Side-chain changes in a minibinder against an archaeal DNA repair methyltransferase

The target is an archaeal methylated-DNA--[protein]-cysteine S-methyltransferase, possibly a single domain of the full protein. Its site is a mostly helical surface, formed by two stretches of the chain, where hydrophobic side chains lie among lysines and arginines.

Target sequence: MKSSGWKKHRLKVEKMVNDANSLFELPCGILLATASEKGLKRLIFLSPEEQTKWKRLLVFSRPTLLQKGILSSVDKWLSQFIEKKELPDVKLDLQGTDFQKDVWMALNSTIVGETISYGDLAKKAGHEGASRAVGTAMAANPVTVIVPCHRVLKSGGDLGDYSGFGGVITKQWLLKHEAIK

Starting binder, 75 residues: MSYEEREQAWLRDAADIFEERYYRILDEEGEVTDEEVYQLLEDALKELAPEYGFGEAEAKIHGRLIGDSFIDFIN

Predicted structure:
């Protein structure tokens, strides 16, 4: 009889093998992209230690044609973001609660160079008055940069926190990059 | 085919062999030890190495490095 620990390890390995993983670069850091056949599940900044680990784990990534298409769209999006060109669509497969998805979709409707307060984001997401819960949902953002949690500021313009590797420095880079035409 | 392309093909094909063997032992015995992970990776790499133009030294190095990352990931 297999223990629950066994099942957890088996599921972890299956998830790594069944999703497609790839590394991408921005001037502000290295990103891990994870795609299902439905869309992009994850886009996160990695620490140097995580980068080394994922470079080795990529040998287990066997993207299907659908997953290759999704990762190709991420590559194009990031290239056009760097070059300040029109941003193409990237199909997303966001994993989260209905509340989290409302917040992330509201973020996705903001415009490059725009900023928004936590309170205004809560209102835009259909959850007026839920500013603290919005902050938690932003910290859980699985697809950073493309779902632009870096655009959210505290009232008065204070940057607040940034959950991605690099912290406030990465957030500042993204905001500065978006502000330059 | 460039050296990098040949190396990546080798590592990916070995990962397929490793994956099949890893799951087989996991299903049959209920566990795969860290030592078994390293050995399965090294064995798969060694078996394919001549076909891709690599040797046992490279297989040992890559088996260790990939094994380290795999074990860290699953734990």
């Amino acid at each position: 009889m297999k223990s629950s620990g066994w099942k957890k390890h088996r599921l972890k390995v299956e998830k790594m093998v069944n999703d497609a993983n790839s590394l991408f670069e921005l001037p502000c850091g290295i990103l891990l992209a994870t795609a299902s056949e439905k869309g992009l599940k994850r886009l996160i900044f990695l620490s140097p230690e995580e980068q080394t680990k994922w470079k080795r784990l990529l040998v287990f990534s066997r993207p299907t044609l659908l997953q290759k298409g999704i990762l190709s769209s991420v590559d194009k999006w990031l290239s056009q973001f760097i070059e300040k060109k029109e941003l193409p669509d990237v199909k997303l497969d966001l994993q989260g609660t209905d509340f989290q998805k409302d917040v992330w979709m509201a973020l996705n409707s903001t415009i490059v160079g725009e900023t928004i307060s936590y309170g205004d984001l809560a209102k835009k997401a259909g959850h007026e008055g839920a500013s603290r819960a919005v902050g938690t949902a932003m910290a859980a953002n699985p697809v950073t940069v493309i779902v632009p949690c870096h655009r959210v500021l505290k009232s008065g313009g204070d940057l607040g926190d940034y959950s991605g590797f690099g912290g406030v420095i990465t957030k500042q880079w993204l905001l500065k990059h978006e502000a330059i035409k | 085919m460039s050296y990098e392309e040949r190396e990546q093909a080798w590592l990916r094909d070995a990962a397929d062999i490793f994956e099949e063997r890893y799951y087989r032992i996991l299903d049959e015995e209920g566990e795969v030890t860290d030592e078994e992970v390293y050995q399965l990776l090294e064995d798969a790499l060694k078996e394919l190495a001549p076909e891709y133009g690599f040797g046992e030294a490279e297989a040992k190095i890559h088996g260790r490095l990939i094994g380290d990352s795999f074990i860290d990931f699953i734990n």

All structures and binding outcomes described here come from computation, and none is an experimental measurement. In the starting design, binder helices 1 and 3 cover target residues V13, M16, V17, L57, V59 and F60, while binder D16, D27 and D72 form salt bridges with target R62, R10 and K53, respectively. Each variant is made from the best design so far, the incumbent, and compared with it.

The first change is R to N at position 12 in helix 1, where the arginine lies against target V59 and hydrogen bonds to the S61 backbone and, through its own backbone, to R62. The binder with N12 is predicted to underperform the incumbent by a wide margin and is dropped. It has no reliable modelled placement, so its contacts are unknown. Asparagine may be too short to cover the same surface.

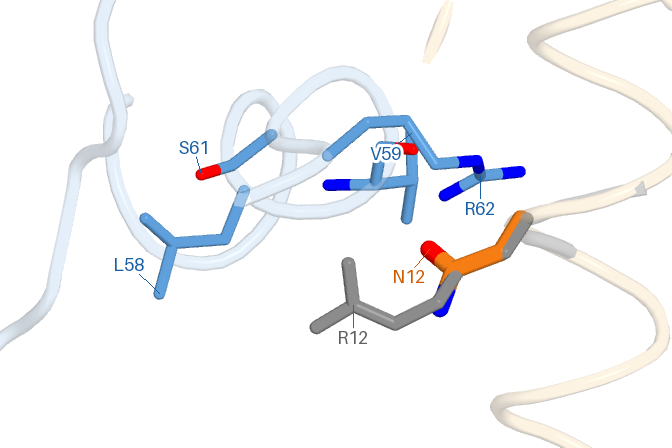
R to N at position 12 is overlaid on the starting design's pose, with the old side chain in gray, the new one in orange and target L58, V59, S61 and R62 in blue. The close-ups each come from a single predicted structure, whose polar contacts are dashed; the description keeps to bonds found in a majority of the models.

Next door, L to Y at position 11 replaces a leucine that rests on target V59. Predicted binding after the change is weaker, and the leucine stays. The variant cannot be placed with confidence, but a large, polar-tipped ring plausibly fits less well against the valine.

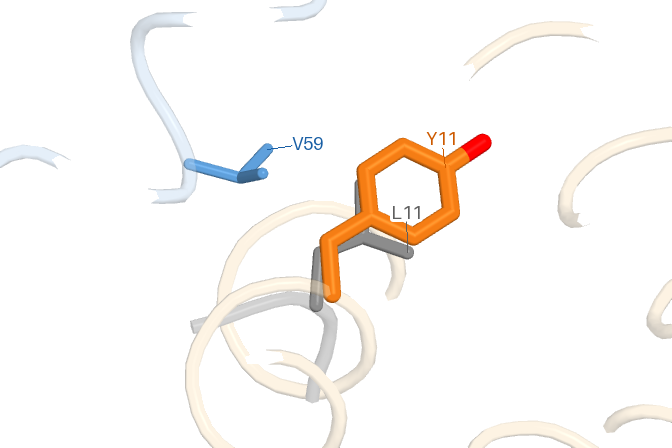
L to Y at position 11 is shown with target V59.

D to E at position 16 lengthens the helix 1 side chain that forms a salt bridge with target R62. Set against the incumbent, this variant is far superior in computed binding, and E16 is carried forward. The glutamate packs against R62 without a salt bridge. Its extra methylene may fit the arginine better while keeping a negative charge nearby, although the contacts do not explain so large a gain.

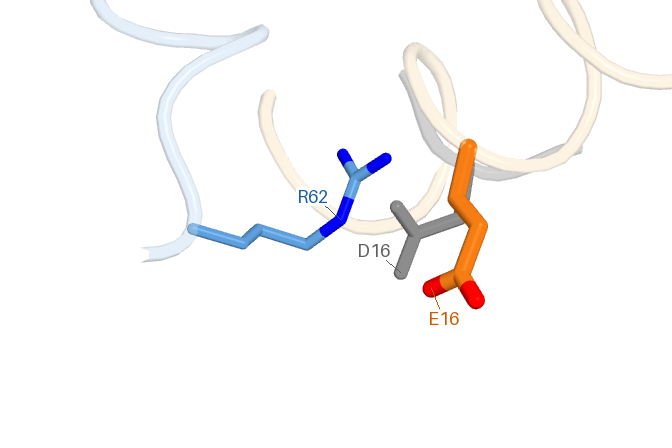
D to E at position 16 appears with target R62.

R to N at position 12 is then tried alongside E16. Here the arginine touches target V59 and hydrogen bonds to the backbones of L58 and S61. The binder with N12 is predicted to fall far short of the incumbent, so R12 remains. Again no dependable binding geometry emerges, suggesting that asparagine is a poor substitute with either acid at position 16.

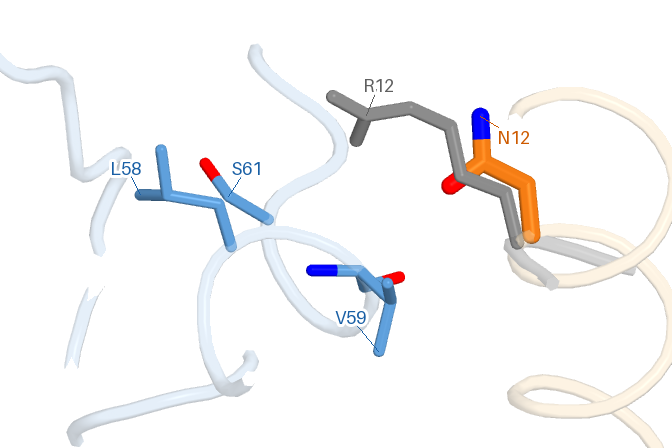
R to N at position 12 is overlaid on the earlier design's pose, with target L58, V59 and S61.

In helix 3, S to E at position 69 replaces a serine nestled among target K53, R56 and L57. Modelled binding after the change is much weaker, and the variant is discarded. The glutamate keeps those neighbours and gains a salt bridge with R56, but binder D72 stops packing against K53 and binder F73 loses its backbone hydrogen bond to target K12. The longer side chain probably disturbs how the helix sits, at a cost the new charge pair cannot repay.

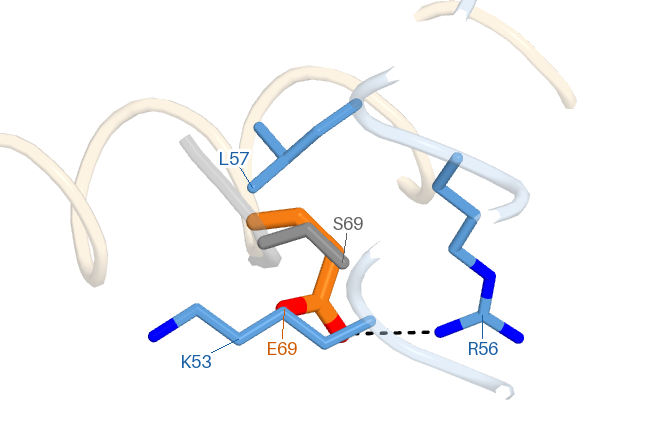
S to E at position 69 is drawn with target K53, R56 and L57.

Q to R at position 8 alters a helix 1 residue that only grazes target V59. The variant is indistinguishable from the incumbent in predicted binding and is not adopted. R8 finds no lasting contact, and binder R12 loses its hydrogen bonds to the target L58 and S61 backbones. Those bonds therefore seem dispensable, and their loss alone is unlikely to explain the N12 results.

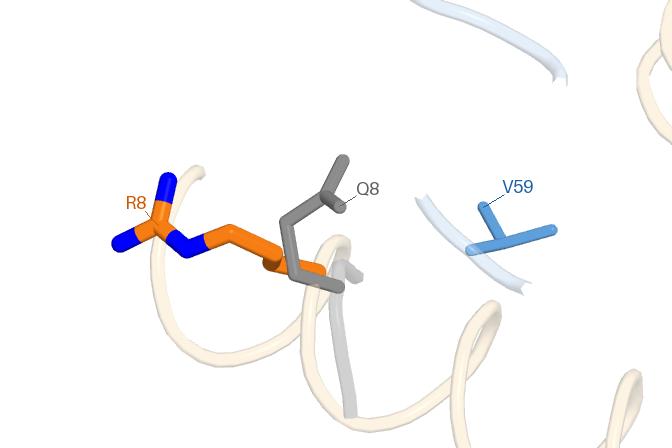
Q to R at position 8 is shown with target V59.

L to F at position 11 puts an aromatic ring in place of the leucine beside target V59. The binder with F11 is expected to underperform the incumbent, and L11 is retained. The ring still touches V59, but binder I66 no longer does, and R12 loses its hydrogen bonds to the target backbone. Together with the tyrosine result, this suggests that aromatic bulk here disrupts neighbouring packing, with or without a hydroxyl.

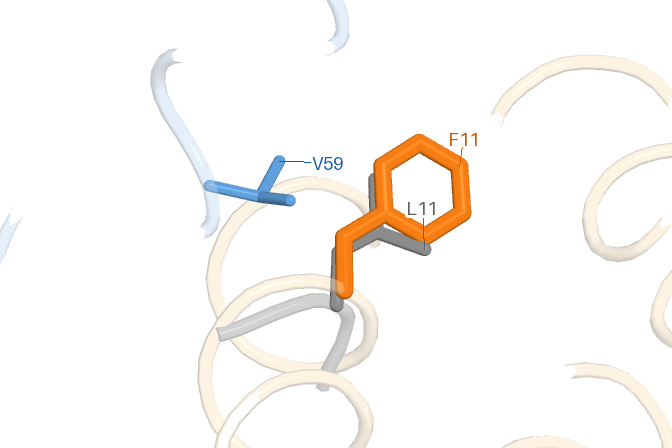
L to F at position 11 appears with target V59.

A to K at position 15 replaces a helix 1 alanine that sits against target V59 and F60. Computed binding after the change is far weaker, so the alanine is kept. No trustworthy bound arrangement is found. A long, charged side chain probably cannot fit where a methyl group meets this hydrophobic surface.

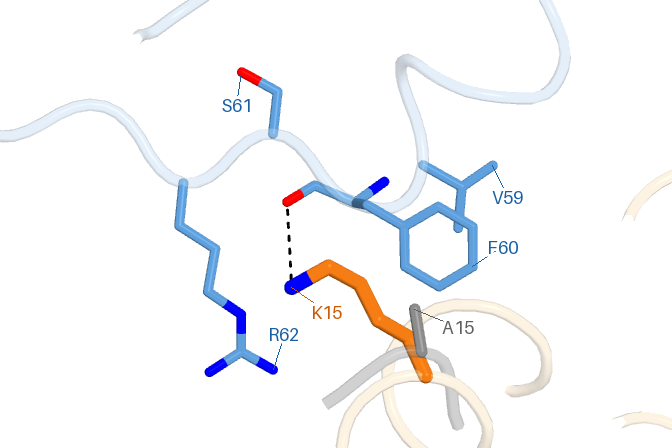
A to K at position 15 is drawn with target V59, F60, S61 and R62.

G to L at position 30 adds a side chain to a binder loop residue that just brushes target W6. Compared with the incumbent, the variant shows about the same predicted binding and is set aside. The leucine does pack against W6, but this contact may be too peripheral to matter.

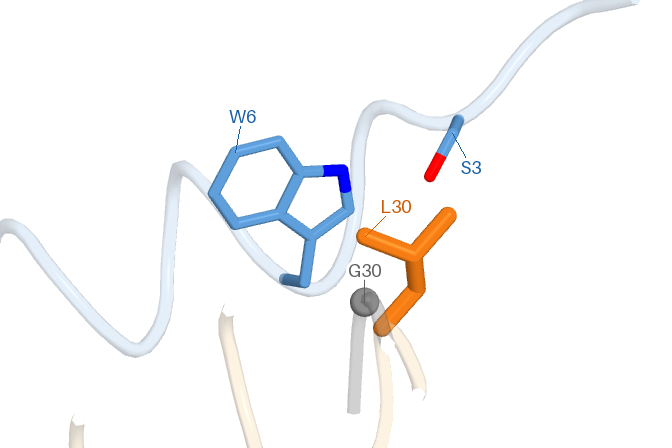
G to L at position 30 is shown with target S3 and W6.

D to Y at position 72 replaces the helix 3 aspartate that touches target K53 and forms a salt bridge with it. The binder with Y72 roughly matches the incumbent in modelled binding, and D72 stays. The tyrosine lies against K53 without the charge pair. Either ring packing compensates or the salt bridge contributes little.

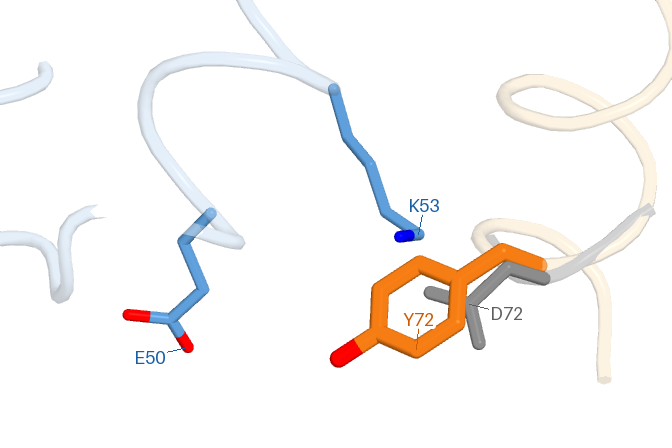
D to Y at position 72 appears with target E50 and K53.

A to L at position 15 places a larger hydrophobic residue where alanine meets target V59 and F60. Predicted binding after the change is much weaker, and the incumbent stands. This variant also lacks a reliable placement. Since leucine and lysine both fare badly, size is a likelier constraint than charge alone.

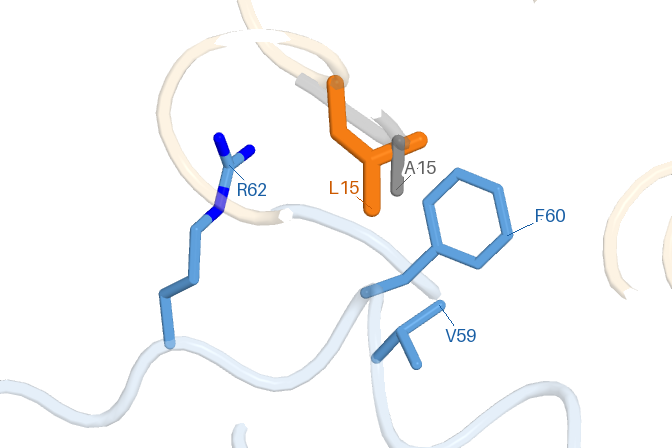
A to L at position 15 is drawn with target V59, F60 and R62.

S to A at position 69 removes the hydroxyl from the serine among target K53, R56 and L57. Against the incumbent, the variant is superior in computed binding, and A69 joins E16. The alanine contacts R56 and L57. A small nonpolar group probably suits this close approach, avoiding both the cost of burying a hydroxyl and the bulk of glutamate.

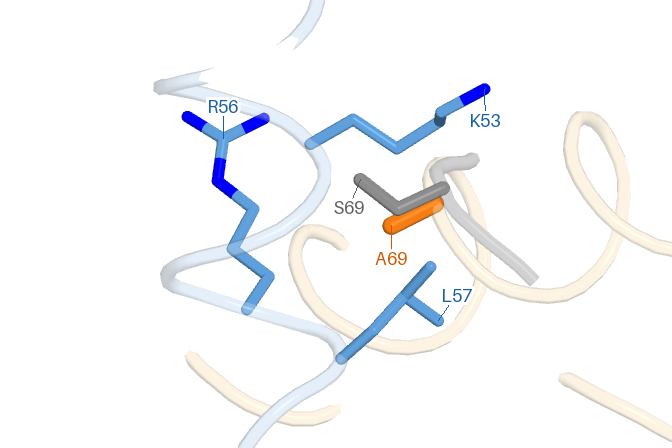
S to A at position 69 is shown with target K53, R56 and L57.

Y to F at position 23 alters a helix 1 ring that lies across target R10, V13 and E14 and hydrogen bonds to the E14 backbone. The binder with F23 is predicted to outbind the incumbent and replaces it. The ring keeps the same packing partners without the hydrogen bond. The hydroxyl may have cost more to remove from water than its bond returned.

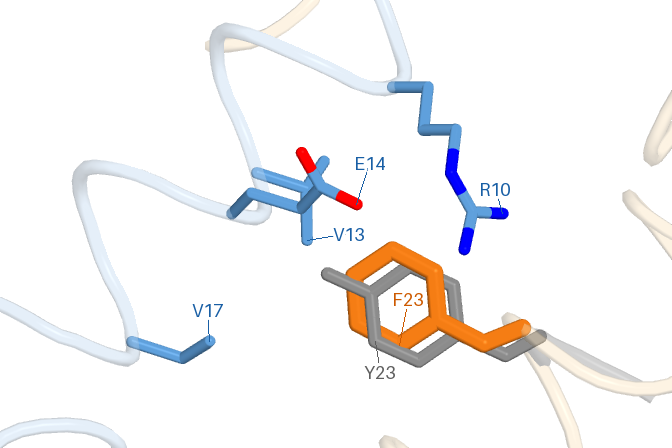
Y to F at position 23 appears with target R10, V13, E14 and V17.

L to E at position 65 introduces an acid where a helix 3 leucine leans on target R56. Modelled binding after the change is essentially the same, and L65 remains. The glutamate packs against R56 but forms no salt bridge, so the carbon portion of either side chain appears sufficient.

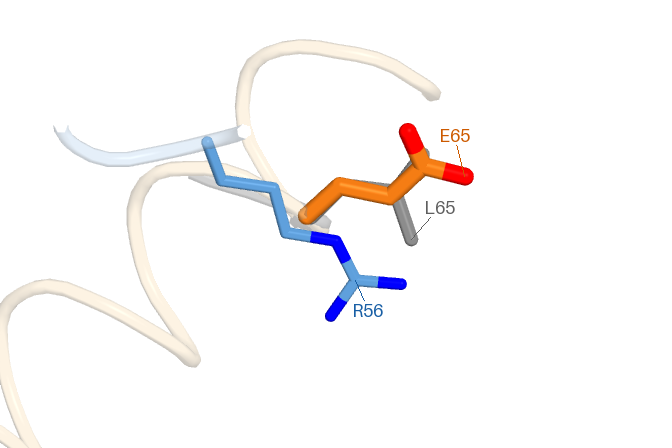
L to E at position 65 is drawn with target R56.

V to I at position 32 enlarges a binder loop residue with no persistent target contact. The variant cannot be distinguished from the incumbent in predicted binding and is not kept. The isoleucine reaches target W6, but as at position 30, extra contact with that tryptophan seems to add little.

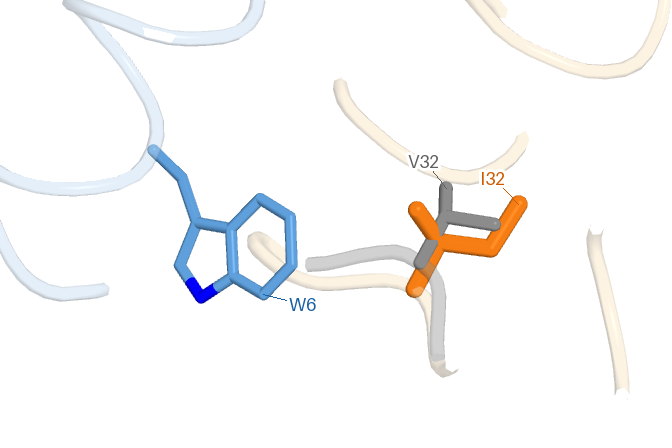
V to I at position 32 is shown with target W6.

The best design overall carries D to E at position 16, S to A at position 69 and Y to F at position 23. Its predicted binding is far stronger than that of the starting design, and its interface is modelled with confidence. In this complex, target R62 packs against binder E16 and forms a salt bridge with binder E19.

Final binder: MSYEEREQAWLRDAAEIFEERYFRILDEEGEVTDEEVYQLLEDALKELAPEYGFGEAEAKIHGRLIGDAFIDFIN

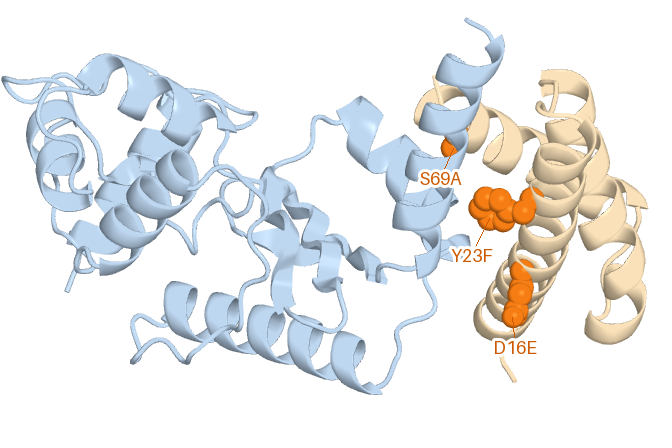
The whole final complex is shown with the target in pale blue, the binder in pale orange and the side chains that differ from the starting design as orange spheres.

The predictions favor a binder that covers the target's hydrophobic patch with closely fitted helices. Binder L11, R12, A15, F18 and I66 surround target V59 and F60, while binder Y22, F23, F70 and F73 cover the surface around V13 and M16. Of these, only positions 11, 12, 15 and 23 are tested. The preferred residues are leucine over an aromatic at 11, arginine over asparagine at 12, alanine at 15 and 69, glutamate over aspartate at 16, and phenylalanine over tyrosine at 23.

Changes at positions 8, 30, 32, 65 and 72 make little predicted difference, including those that add contact with target W6. Besides asparagine at 12, the predictions most strongly disfavor bulk at 15 and glutamate at 69, even though the latter offers a new salt bridge.